A single lysine stands out on this target, a LuxR family regulatory protein from Pseudomonas. In the starting complex with an antibody Fv, its charged tip pairs with a binder glutamate while hydrophobic binder side chains gather around it. All structures and effects described here come from a structural model, so they are likely but have not been verified by experiment.

Target sequence: MEFVTYGSLFGKLGSILAERELQCLLAIANGDTDKEVAKRDGVSPRSIKGRIESAMHKLGVFKRAALVAEAMRLGLIGFSCNMTPSPQQNHDQDSHDGVFLA

Starting binder: VH: QVQLVQSGAEVKKPGASVKVSCKGSGYIFTDYFIHWVRQAPGQRLEWIGEIFPKFGSTYYNQKFKGRVTLTVDISASTAYMELSSLRSEDTAVYYCARLVMGGGGGVAFDVWGQGTLVTVSS VL: DVVMTQSPLSLPVTPGEPASISCRSSQSLLRGNRMTFLNWYLQKPGQSPQLLIYGASNRASGVPDRFSGSGSGTDFTLKISRVEAEDVGVYYCMQILRNPITFGQGTKVEIK

Predicted starting complex, target first:
Amino acid sequence: MEFVTYGSLFGKLGSILAERELQCLLAIANGDTDKEVAKRDGVSPRSIKGRIESAMHKLGVFKRAALVAEAMRLGLIGFSCNMTPSPQQNHDQDSHDGVFLA
Amino acid sequence: QVQLVQSGAEVKKPGASVKVSCKGSGYIFTDYFIHWVRQAPGQRLEWIGEIFPKFGSTYYNQKFKGRVTLTVDISASTAYMELSSLRSEDTAVYYCARLVMGGGGGVAFDVWGQGTLVTVSS
Amino acid sequence: DVVMTQSPLSLPVTPGEPASISCRSSQSLLRGNRMTFLNWYLQKPGQSPQLLIYGASNRASGVPDRFSGSGSGTDFTLKISRVEAEDVGVYYCMQILRNPITFGQGTKVEIK
Repeated sequence: MEFVTYGSLFGKLGSILAERELQCLLAIANGDTDKEVAKRDGVSPRSIKGRIESAMHKLGVFKRAALVAEAMRLGLIGFSCNMTPSPQQNHDQDSHDGVFLA
Repeated sequence: QVQLVQSGAEVKKPGASVKVSCKGSGYIFTDYFIHWVRQAPGQRLEWIGEIFPKFGSTYYNQKFKGRVTLTVDISASTAYMELSSLRSEDTAVYYCARLVMGGGGGVAFDVWGQGTLVTVSS
Repeated sequence: DVVMTQSPLSLPVTPGEPASISCRSSQSLLRGNRMTFLNWYLQKPGQSPQLLIYGASNRASGVPDRFSGSGSGTDFTLKISRVEAEDVGVYYCMQILRNPITFGQGTKVEIK
């Protein structure tokens, strides 16, 4: 599998981020907390924090917002469709706005 | 203007190696994957592998196991594909292509090099 | 590997006529109910491939609107509403969901 998806986001399984790291990054970028990701994956929130810290180390950034921004800039993650304002959106979280195709 | 410019045609003997270059211009070379694809005469396109220039990380088609090496020279904005232990069936046009990931579900090769003919004959 | 199967493999057309090319994948190319990892490329005689369609149905920049893509999951269609002389060449579908990236056999469109 070369790509993973999460909500309105997708990520390229690449040569630098492990699959678990990319999955966590996509969830965080989609607005999930470490607790929410940990519950879904059946692991501790500390494990989720560790995966995110590993991803930050690999991309040479020091904050989660910088991690998301750098991953976007590098084309390691992106939007699964063009974003325009829309009504309700599809993936499992109400905390995310709808997605428009543009 | 985004361009990928490849090195010239090569003629090789079986058992030799070939190294094809692909120079990117008009964009930030380190921000995009470079993929390599070949086309033997009358055959479908065949994916060889990918490299991410910023980190030099690679992924290869298993078909080429142990015979292909992808590298980059970031200072020259140039990617390289080296194929060793050449066989007559390696005769093909070799392409580099830039991968883009954009909105609208877009993952595609938006720019291709002009191609490099490699001929392997006795 | 994901097998990509095109039909027809040869498509002689008269200019002004429509053309339709089918592509089938051995696995679904749809992810997350939003993304379809299917591209169409045209290789004109003597040229490198050029992107026509991404995400099964989105025209790339500069591609005329006579080209349209449709389909989801495993079955895809490229249509040319009115073939022009400049449209001759080999059309390839490509899946980019799973490594190795794989292409269809190609469909040669030519003027009869």

Binder residues are marked HC for heavy chain or LC for light chain, and unmarked residues, such as that lysine, Lys12, belong to the target. Numbering runs sequentially along each chain and follows no antibody scheme. Each step is compared with the current lead, initially the starting binder.

If HC methionine 101 to phenylalanine goes into the binder, is the complex more or less stable?

Prediction: Far less stable. HC Met101, in the CDR-H3 loop, nestles among the target's Phe3, Phe10, Lys12, Gly75 and Ile77. With phenylalanine there, the binder cannot be placed reliably. A rigid ring probably fits poorly in a space that a flexible chain can thread through.

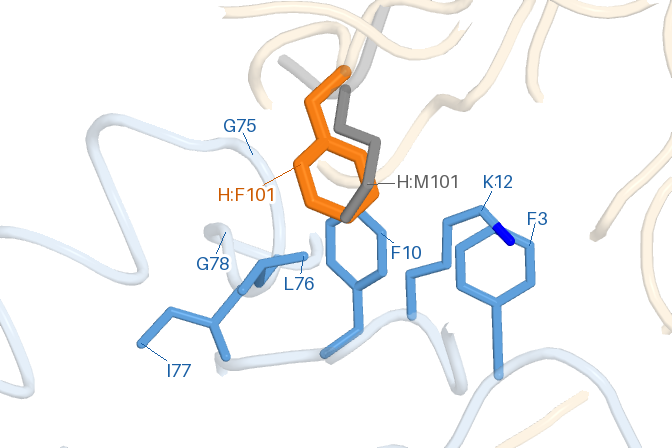
HC methionine 101 to phenylalanine, laid onto the earlier pose, with the old side chain gray, the new one orange and target residues including Phe10, Lys12 and Ile77 blue. Here and below, any dashes link polar atoms that lie close in one sampled model; the description keeps to bonds found in a majority of the models.

How does LC arginine 31 to leucine compare with the current lead?

Prediction: It probably outperforms the lead, and takes its place. In CDR-L1, the arginine lies against Met1 and Thr5. Leucine keeps the Thr5 contact and the binder shifts, bringing HC Leu99 to Met1, LC Phe37 to Phe10 and HC Gly104 into a backbone hydrogen bond with Phe79. A compact, uncharged side chain may settle more easily against the target's largely nonpolar N-terminal stretch.

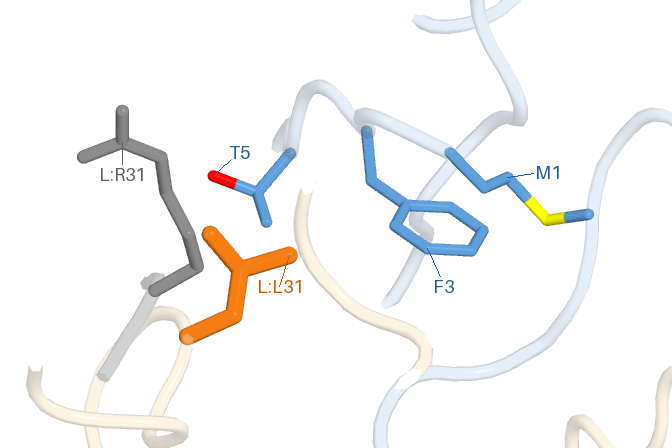
LC arginine 31 to leucine, beside target Met1, Phe3 and Thr5.

It is a basic question, but what does HC phenylalanine 52 to methionine do to affinity?

Prediction: Raises it, so the mutation is carried forward. Both side chains rest on Leu74 from CDR-H2. Elsewhere, HC Asp31 gains packing against Arg73, while HC Leu99 loses Lys12 and HC Gly104 loses a backbone hydrogen bond to Cys81. Methionine may adapt better to the helix surface, though these mixed changes do not clearly explain the gain.

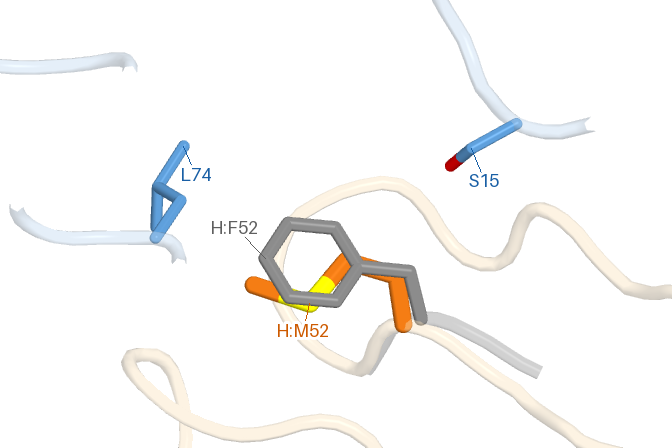
HC phenylalanine 52 to methionine, near target Ser15 and Leu74.

Do HC phenylalanine 55 to leucine, LC leucine 31 to tyrosine and LC arginine 59 to histidine make the binder stickier?

Prediction: No, far less sticky. In the lead, HC Phe55 covers Ile16, Leu59 and Leu74, LC Leu31 meets Phe3 and Thr5, and LC Arg59 in CDR-L2 has no lasting contact. The variant yields no trustworthy arrangement. Shrinking one hydrophobic contact while enlarging another could spoil the fit, but this step cannot separate the causes.

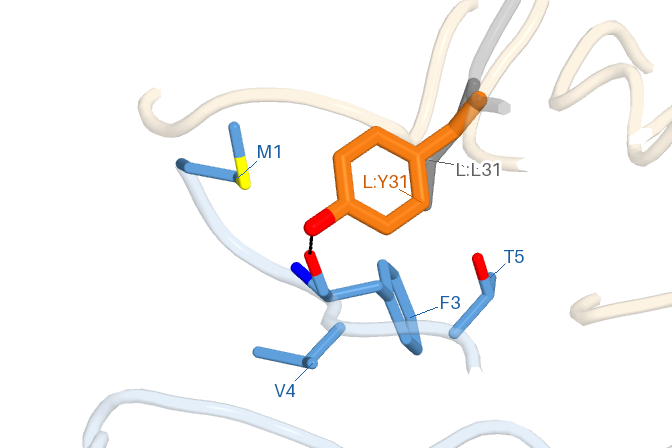
LC leucine 31 to tyrosine, with target Met1, Phe3, Val4 and Thr5.

Is combining HC phenylalanine 33 to alanine, HC methionine 101 to phenylalanine and LC methionine 35 to asparagine an upgrade for binding?

Prediction: No, it is a large downgrade, and the binder's placement is again uncertain. Alanine removes the CDR-H1 ring that lies against Lys12, Ser15 and Leu76, and asparagine puts a polar group where methionine meets Phe10 and Ser80. HC Phe101 is already very damaging alone, so we learn little about its companions.

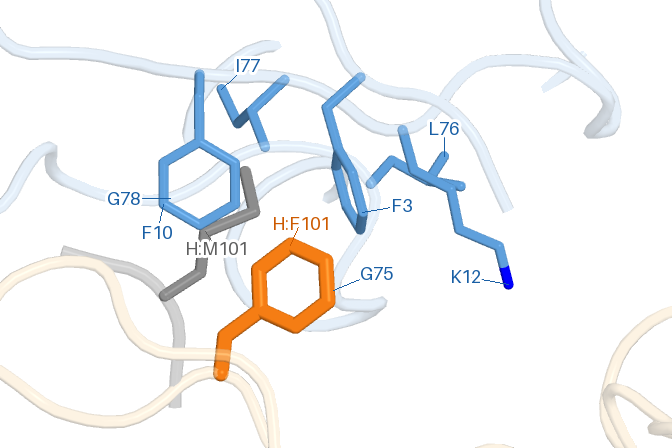
HC methionine 101 to phenylalanine, amid target Phe10, Gly75, Leu76 and Ile77.

With HC tyrosine 59 to serine and HC methionine 101 to leucine, is the binder a weaker or stronger partner?

Prediction: Stronger, it appears, and this becomes the current lead. In CDR-H2, tyrosine leans on Gly14, whereas serine hydrogen bonds to its backbone, which glycine leaves accessible. HC Leu101 keeps Phe10, Gly75 and Ile77 but gives up Leu76. HC Ser57 now meets Ser15, HC Leu99 regains Lys12 and LC Leu31 reaches Val4, although LC Phe37 leaves Phe10. This step alone cannot divide the credit.

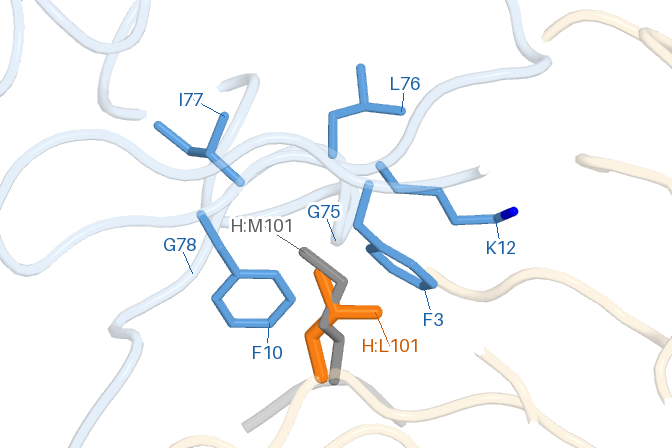
HC methionine 101 to leucine, among target Phe10, Gly75, Leu76 and Ile77.

If we mutate HC serine 59 to tyrosine, is the complex more or less stable?

Prediction: Less stable, so serine stays. Tyrosine only grazes Gly14, the backbone hydrogen bond disappears, and HC Ser57 loses its packing against Ser15. Because this reversal isolates one position, it suggests that a small hydrogen-bonding group suits this target loop better than a large ring.

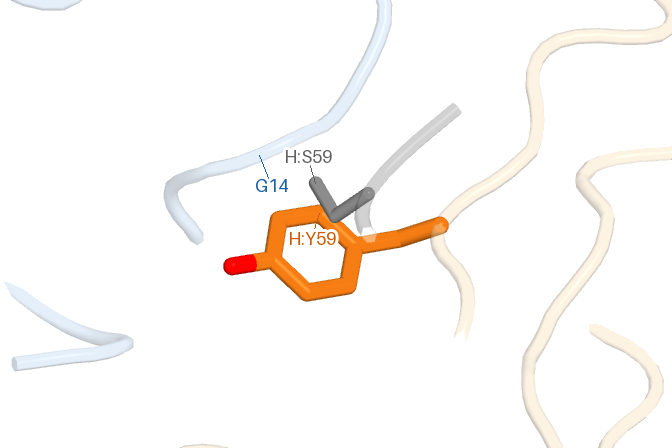
HC serine 59 to tyrosine, next to target Gly14.

How does LC arginine 34 to lysine measure up against the current lead?

Prediction: It probably matches the lead, which stays unchanged. Both CDR-L1 side chains are long and positive, and both donate a hydrogen bond to the backbone of Gly7, so one seems able to stand in for the other.

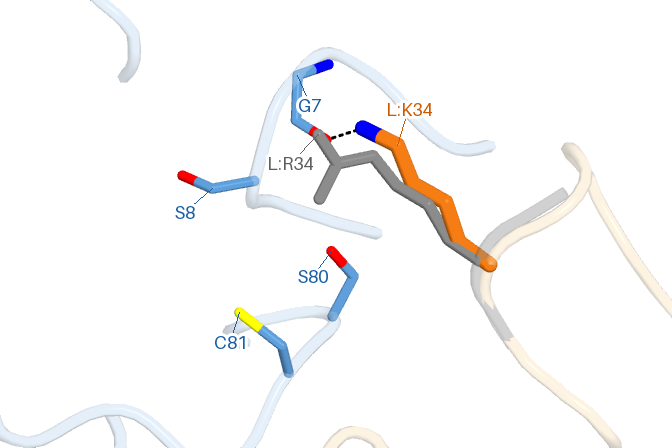
LC arginine 34 to lysine, near target Gly7, Ser8 and Ser80.

Put simply, what does LC methionine 35 to isoleucine do to affinity?

Prediction: Leaves it about where it is, and methionine is retained. Either side chain sits against Phe10 and Ser80. This patch apparently accepts a branched hydrophobic group as readily as an unbranched one.

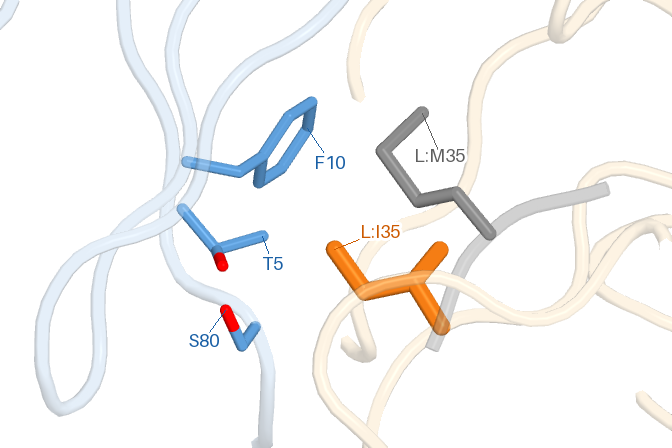
LC methionine 35 to isoleucine, with target Thr5, Phe10 and Ser80.

Do HC leucine 101 to methionine and HC glycine 102 to tyrosine make the binder stickier?

Prediction: No, about equally sticky, and the pair is set aside. Methionine touches Phe10, Gly75 and Ile77 just as leucine does. The glycine brushes Phe79, while the tyrosine only skims Phe10 and Ser86, so its ring seems to add little here. Opposing effects could also be cancelling.

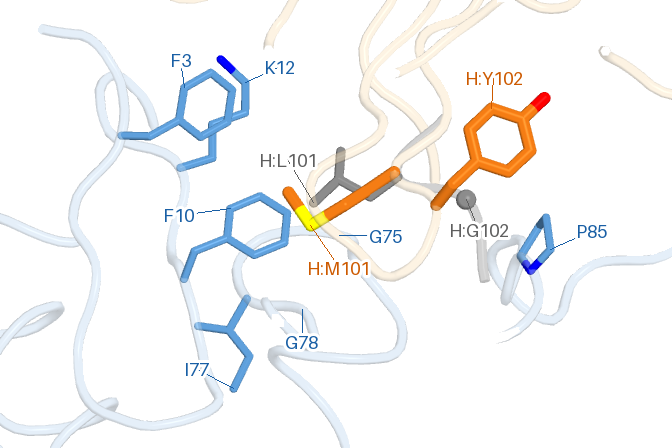
HC leucine 101 to methionine and HC glycine 102 to tyrosine, with the old binder laid onto the new pose, near target Phe10, Ile77 and Pro85.

Is HC threonine 58 to histidine, together with LC arginine 34 to serine, an upgrade?

Prediction: No, it is a sideways move, and the lead holds. Histidine loses the threonine's faint contact with Gly14. Serine gives up the hydrogen bond to Gly7 and merely brushes Ser80. That bond may be worth little, as is common when water can replace it.

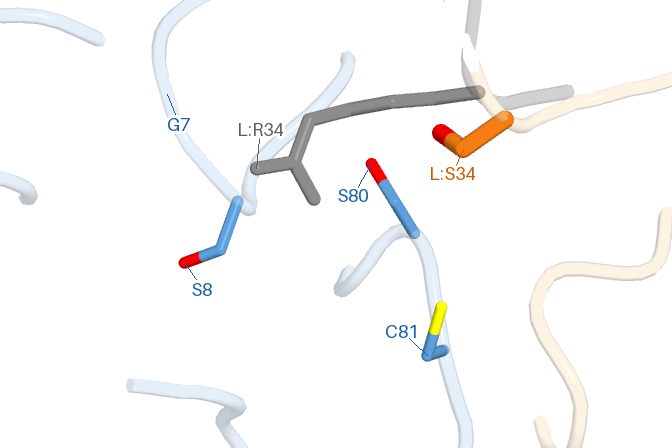
LC arginine 34 to serine, beside target Gly7, Ser8 and Ser80.

Is the LC arginine 34 to leucine variant a weaker or stronger partner?

Prediction: Apparently neither, so arginine remains. Leucine's side chain cannot hydrogen bond and makes only glancing contact with Gly7 and Ser80, while LC Leu31 loses Val4. Taken with lysine and serine, this suggests that neither the charge nor the hydrogen bond matters much here.

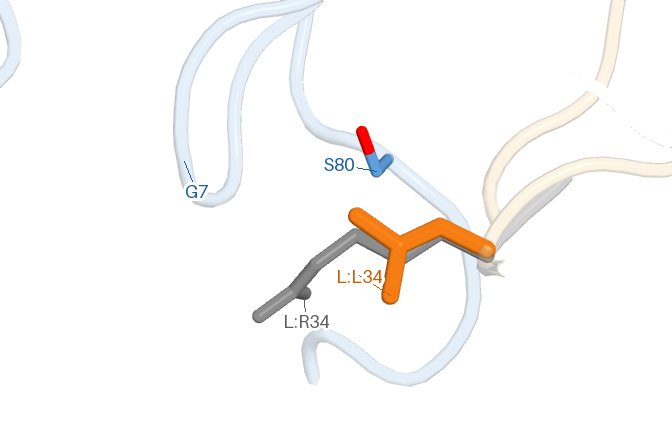
LC arginine 34 to leucine, with the old binder laid onto the new pose, near target Gly7 and Ser80.

Would HC aspartate 31 to valine leave the complex more or less stable?

Prediction: Less stable, and aspartate is kept. From CDR-H1, it forms a salt bridge with Arg73. Valine touches both Arg73 and Leu74 but cannot pair with the charge, and HC Glu50 ends up near the similarly negative Glu2. The added hydrophobic contact apparently fails to repay the electrostatic cost.

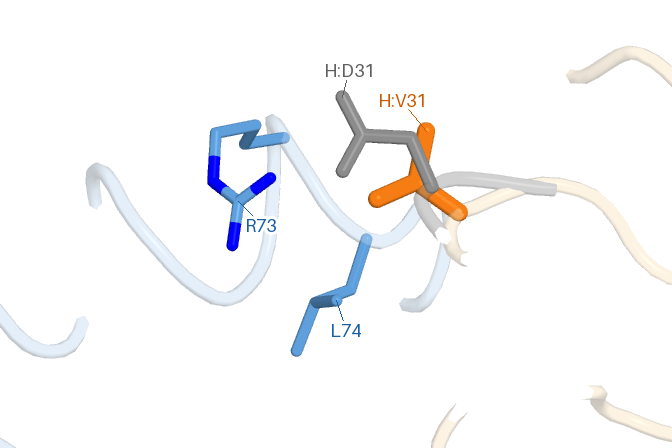
HC aspartate 31 to valine, facing target Arg73 and Leu74.

How does LC leucine 31 to aspartate fare against the current lead?

Prediction: It probably underperforms by a wide margin. Leucine spans Met1, Phe3, Val4 and Thr5, whereas aspartate scarcely reaches Phe3 and Thr5. HC Asp31 also loses packing against Arg73, though HC Val100 picks up the target's Phe100. The likely problem is exchanging a well-fitted hydrophobic group for a charge that prefers water.

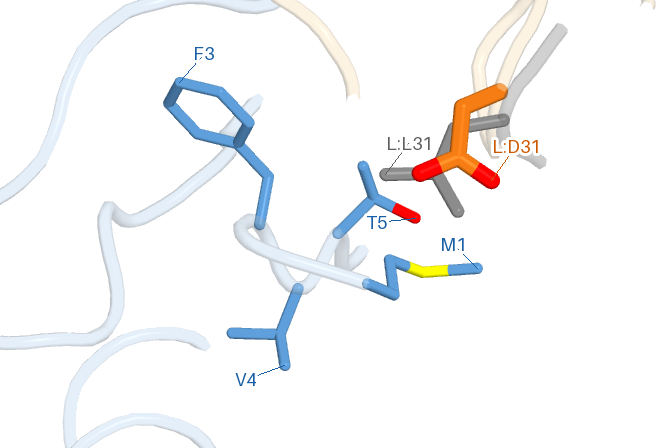
LC leucine 31 to aspartate, alongside target Met1, Phe3, Val4 and Thr5.

What happens to affinity with HC phenylalanine 55 to tyrosine, HC glycine 103 to phenylalanine and LC leucine 31 to serine?

Prediction: It falls sharply. HC Tyr55 keeps Ile16 and Leu74 but loses Leu59. HC Phe103 finds no consistent partner where glycine grazes Asn82, and LC Ser31 only brushes Met1 and Thr5. The binder shifts, with HC Glu50 approaching Glu2. Lost packing at LC position 31 would echo the previous step, but any of these mutations may contribute.

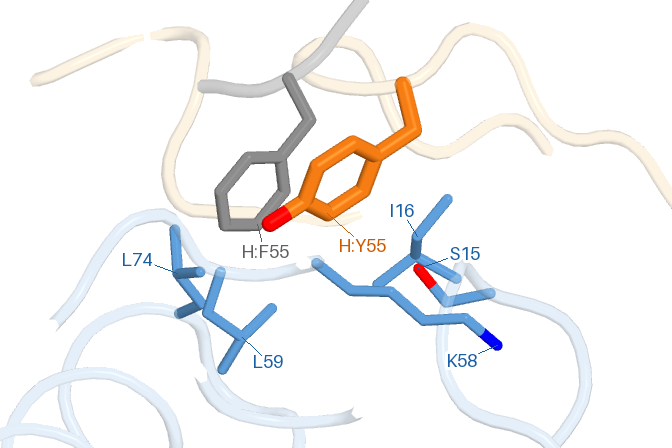
HC phenylalanine 55 to tyrosine, by target Ile16, Leu59 and Leu74.

Do HC glycine 105 to tyrosine, LC methionine 35 to asparagine and LC asparagine 99 to glycine make the binder stickier?

Prediction: No, less sticky. HC Tyr105 rests on Cys81, which glycine only skims, and LC Asn35 keeps the methionine's partners while adding a hydrogen bond to Ser80. In CDR-L3, LC Gly99 trades the asparagine's packing and hydrogen bond with Glu2 for a backbone bond to Met1. LC Phe37 regains Phe10, but packing is lost between HC Asp31 and Arg73 and between LC Leu31 and Val4. The losses presumably outweigh the gains, with no single mutation clearly responsible.

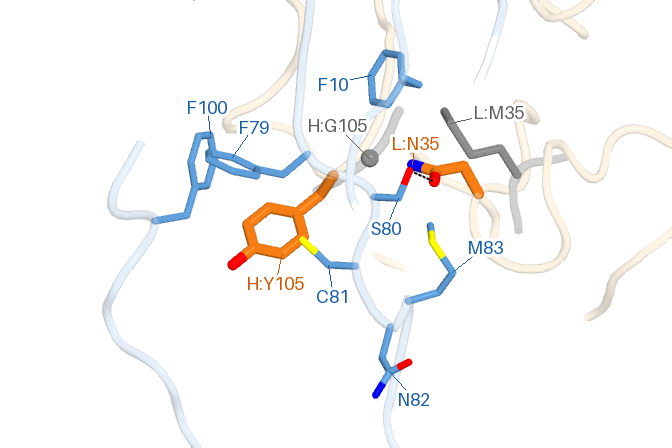
LC methionine 35 to asparagine and HC glycine 105 to tyrosine, around target Phe10, Ser80 and Cys81.

Are HC methionine 52 to leucine, HC glycine 102 to tyrosine and LC isoleucine 96 to leucine an upgrade?

Prediction: Yes, an upgrade, and the new lead. The binder shifts, and HC Tyr102 lies against Pro87, a common pairing of aromatic and proline rings, replacing the glycine's slight contact with Phe79. HC Leu52 only grazes Leu74 and Leu76, where methionine rests on Leu74. LC Leu96 lightly touches Glu2 as well as the isoleucine's Phe3. The proline contact may help, but the same tyrosine appears in an earlier neutral pair, so credit belongs to the combination.

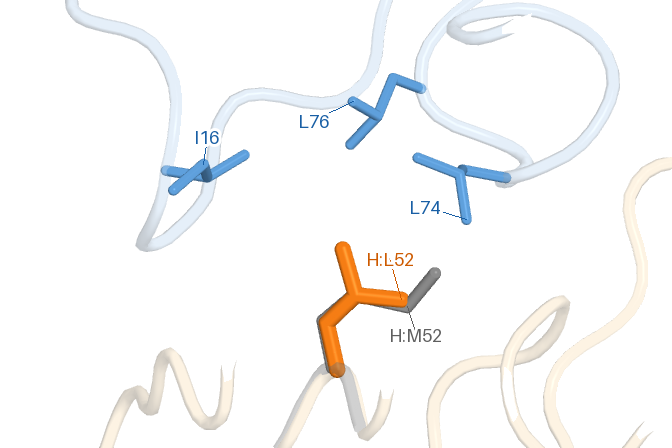
HC methionine 52 to leucine, with the old binder laid onto the new pose, near target Ile16, Leu74 and Leu76.

This design is the best of the series, with a confidently modelled interface and far better predicted binding than the start. It differs from the start at HC Leu52, HC Ser59, HC Leu101, HC Tyr102, LC Leu31 and LC Leu96.

Final binder: VH: QVQLVQSGAEVKKPGASVKVSCKGSGYIFTDYFIHWVRQAPGQRLEWIGEILPKFGSTSYNQKFKGRVTLTVDISASTAYMELSSLRSEDTAVYYCARLVLYGGGGVAFDVWGQGTLVTVSS VL: DVVMTQSPLSLPVTPGEPASISCRSSQSLLLGNRMTFLNWYLQKPGQSPQLLIYGASNRASGVPDRFSGSGSGTDFTLKISRVEAEDVGVYYCMQLLRNPITFGQGTKVEIK

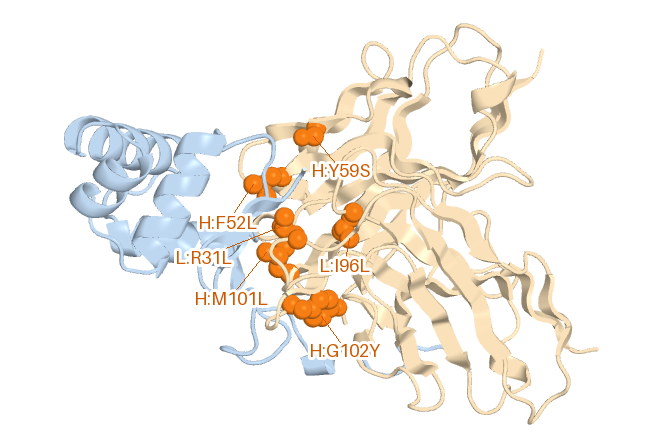
The whole final complex, with the target pale blue, the binder pale orange and side chains that differ from the start as orange spheres.

So what does this target want from a binder? The predictions most clearly favor leucine at LC 31 against the N-terminal stretch, aspartate at HC 31 opposite Arg73, and a small hydrogen-bonding serine at HC 59 beside Gly14. They favor leucine or methionine over phenylalanine at HC 101, against Phe10 and Gly75, and at HC 52, near Leu74, although leucine there appears only in combination.

The modelled interface also rests on HC Glu50, HC Phe33 and HC Leu99 around Lys12, HC Lys54 paired with Glu70, HC Phe55 on its hydrophobic patch, HC Tyr102 on Pro87 and LC Asn99 on Glu2. HC Gly104 and HC Gly105 add backbone hydrogen bonds to Cys81 and Phe79. None of these is tested alone. LC 34 tolerates varied side chains, and LC 35 accepts methionine or isoleucine. Above all, the predictions argue against phenylalanine at HC 101, a charge at LC 31, and giving up the salt bridge to Arg73.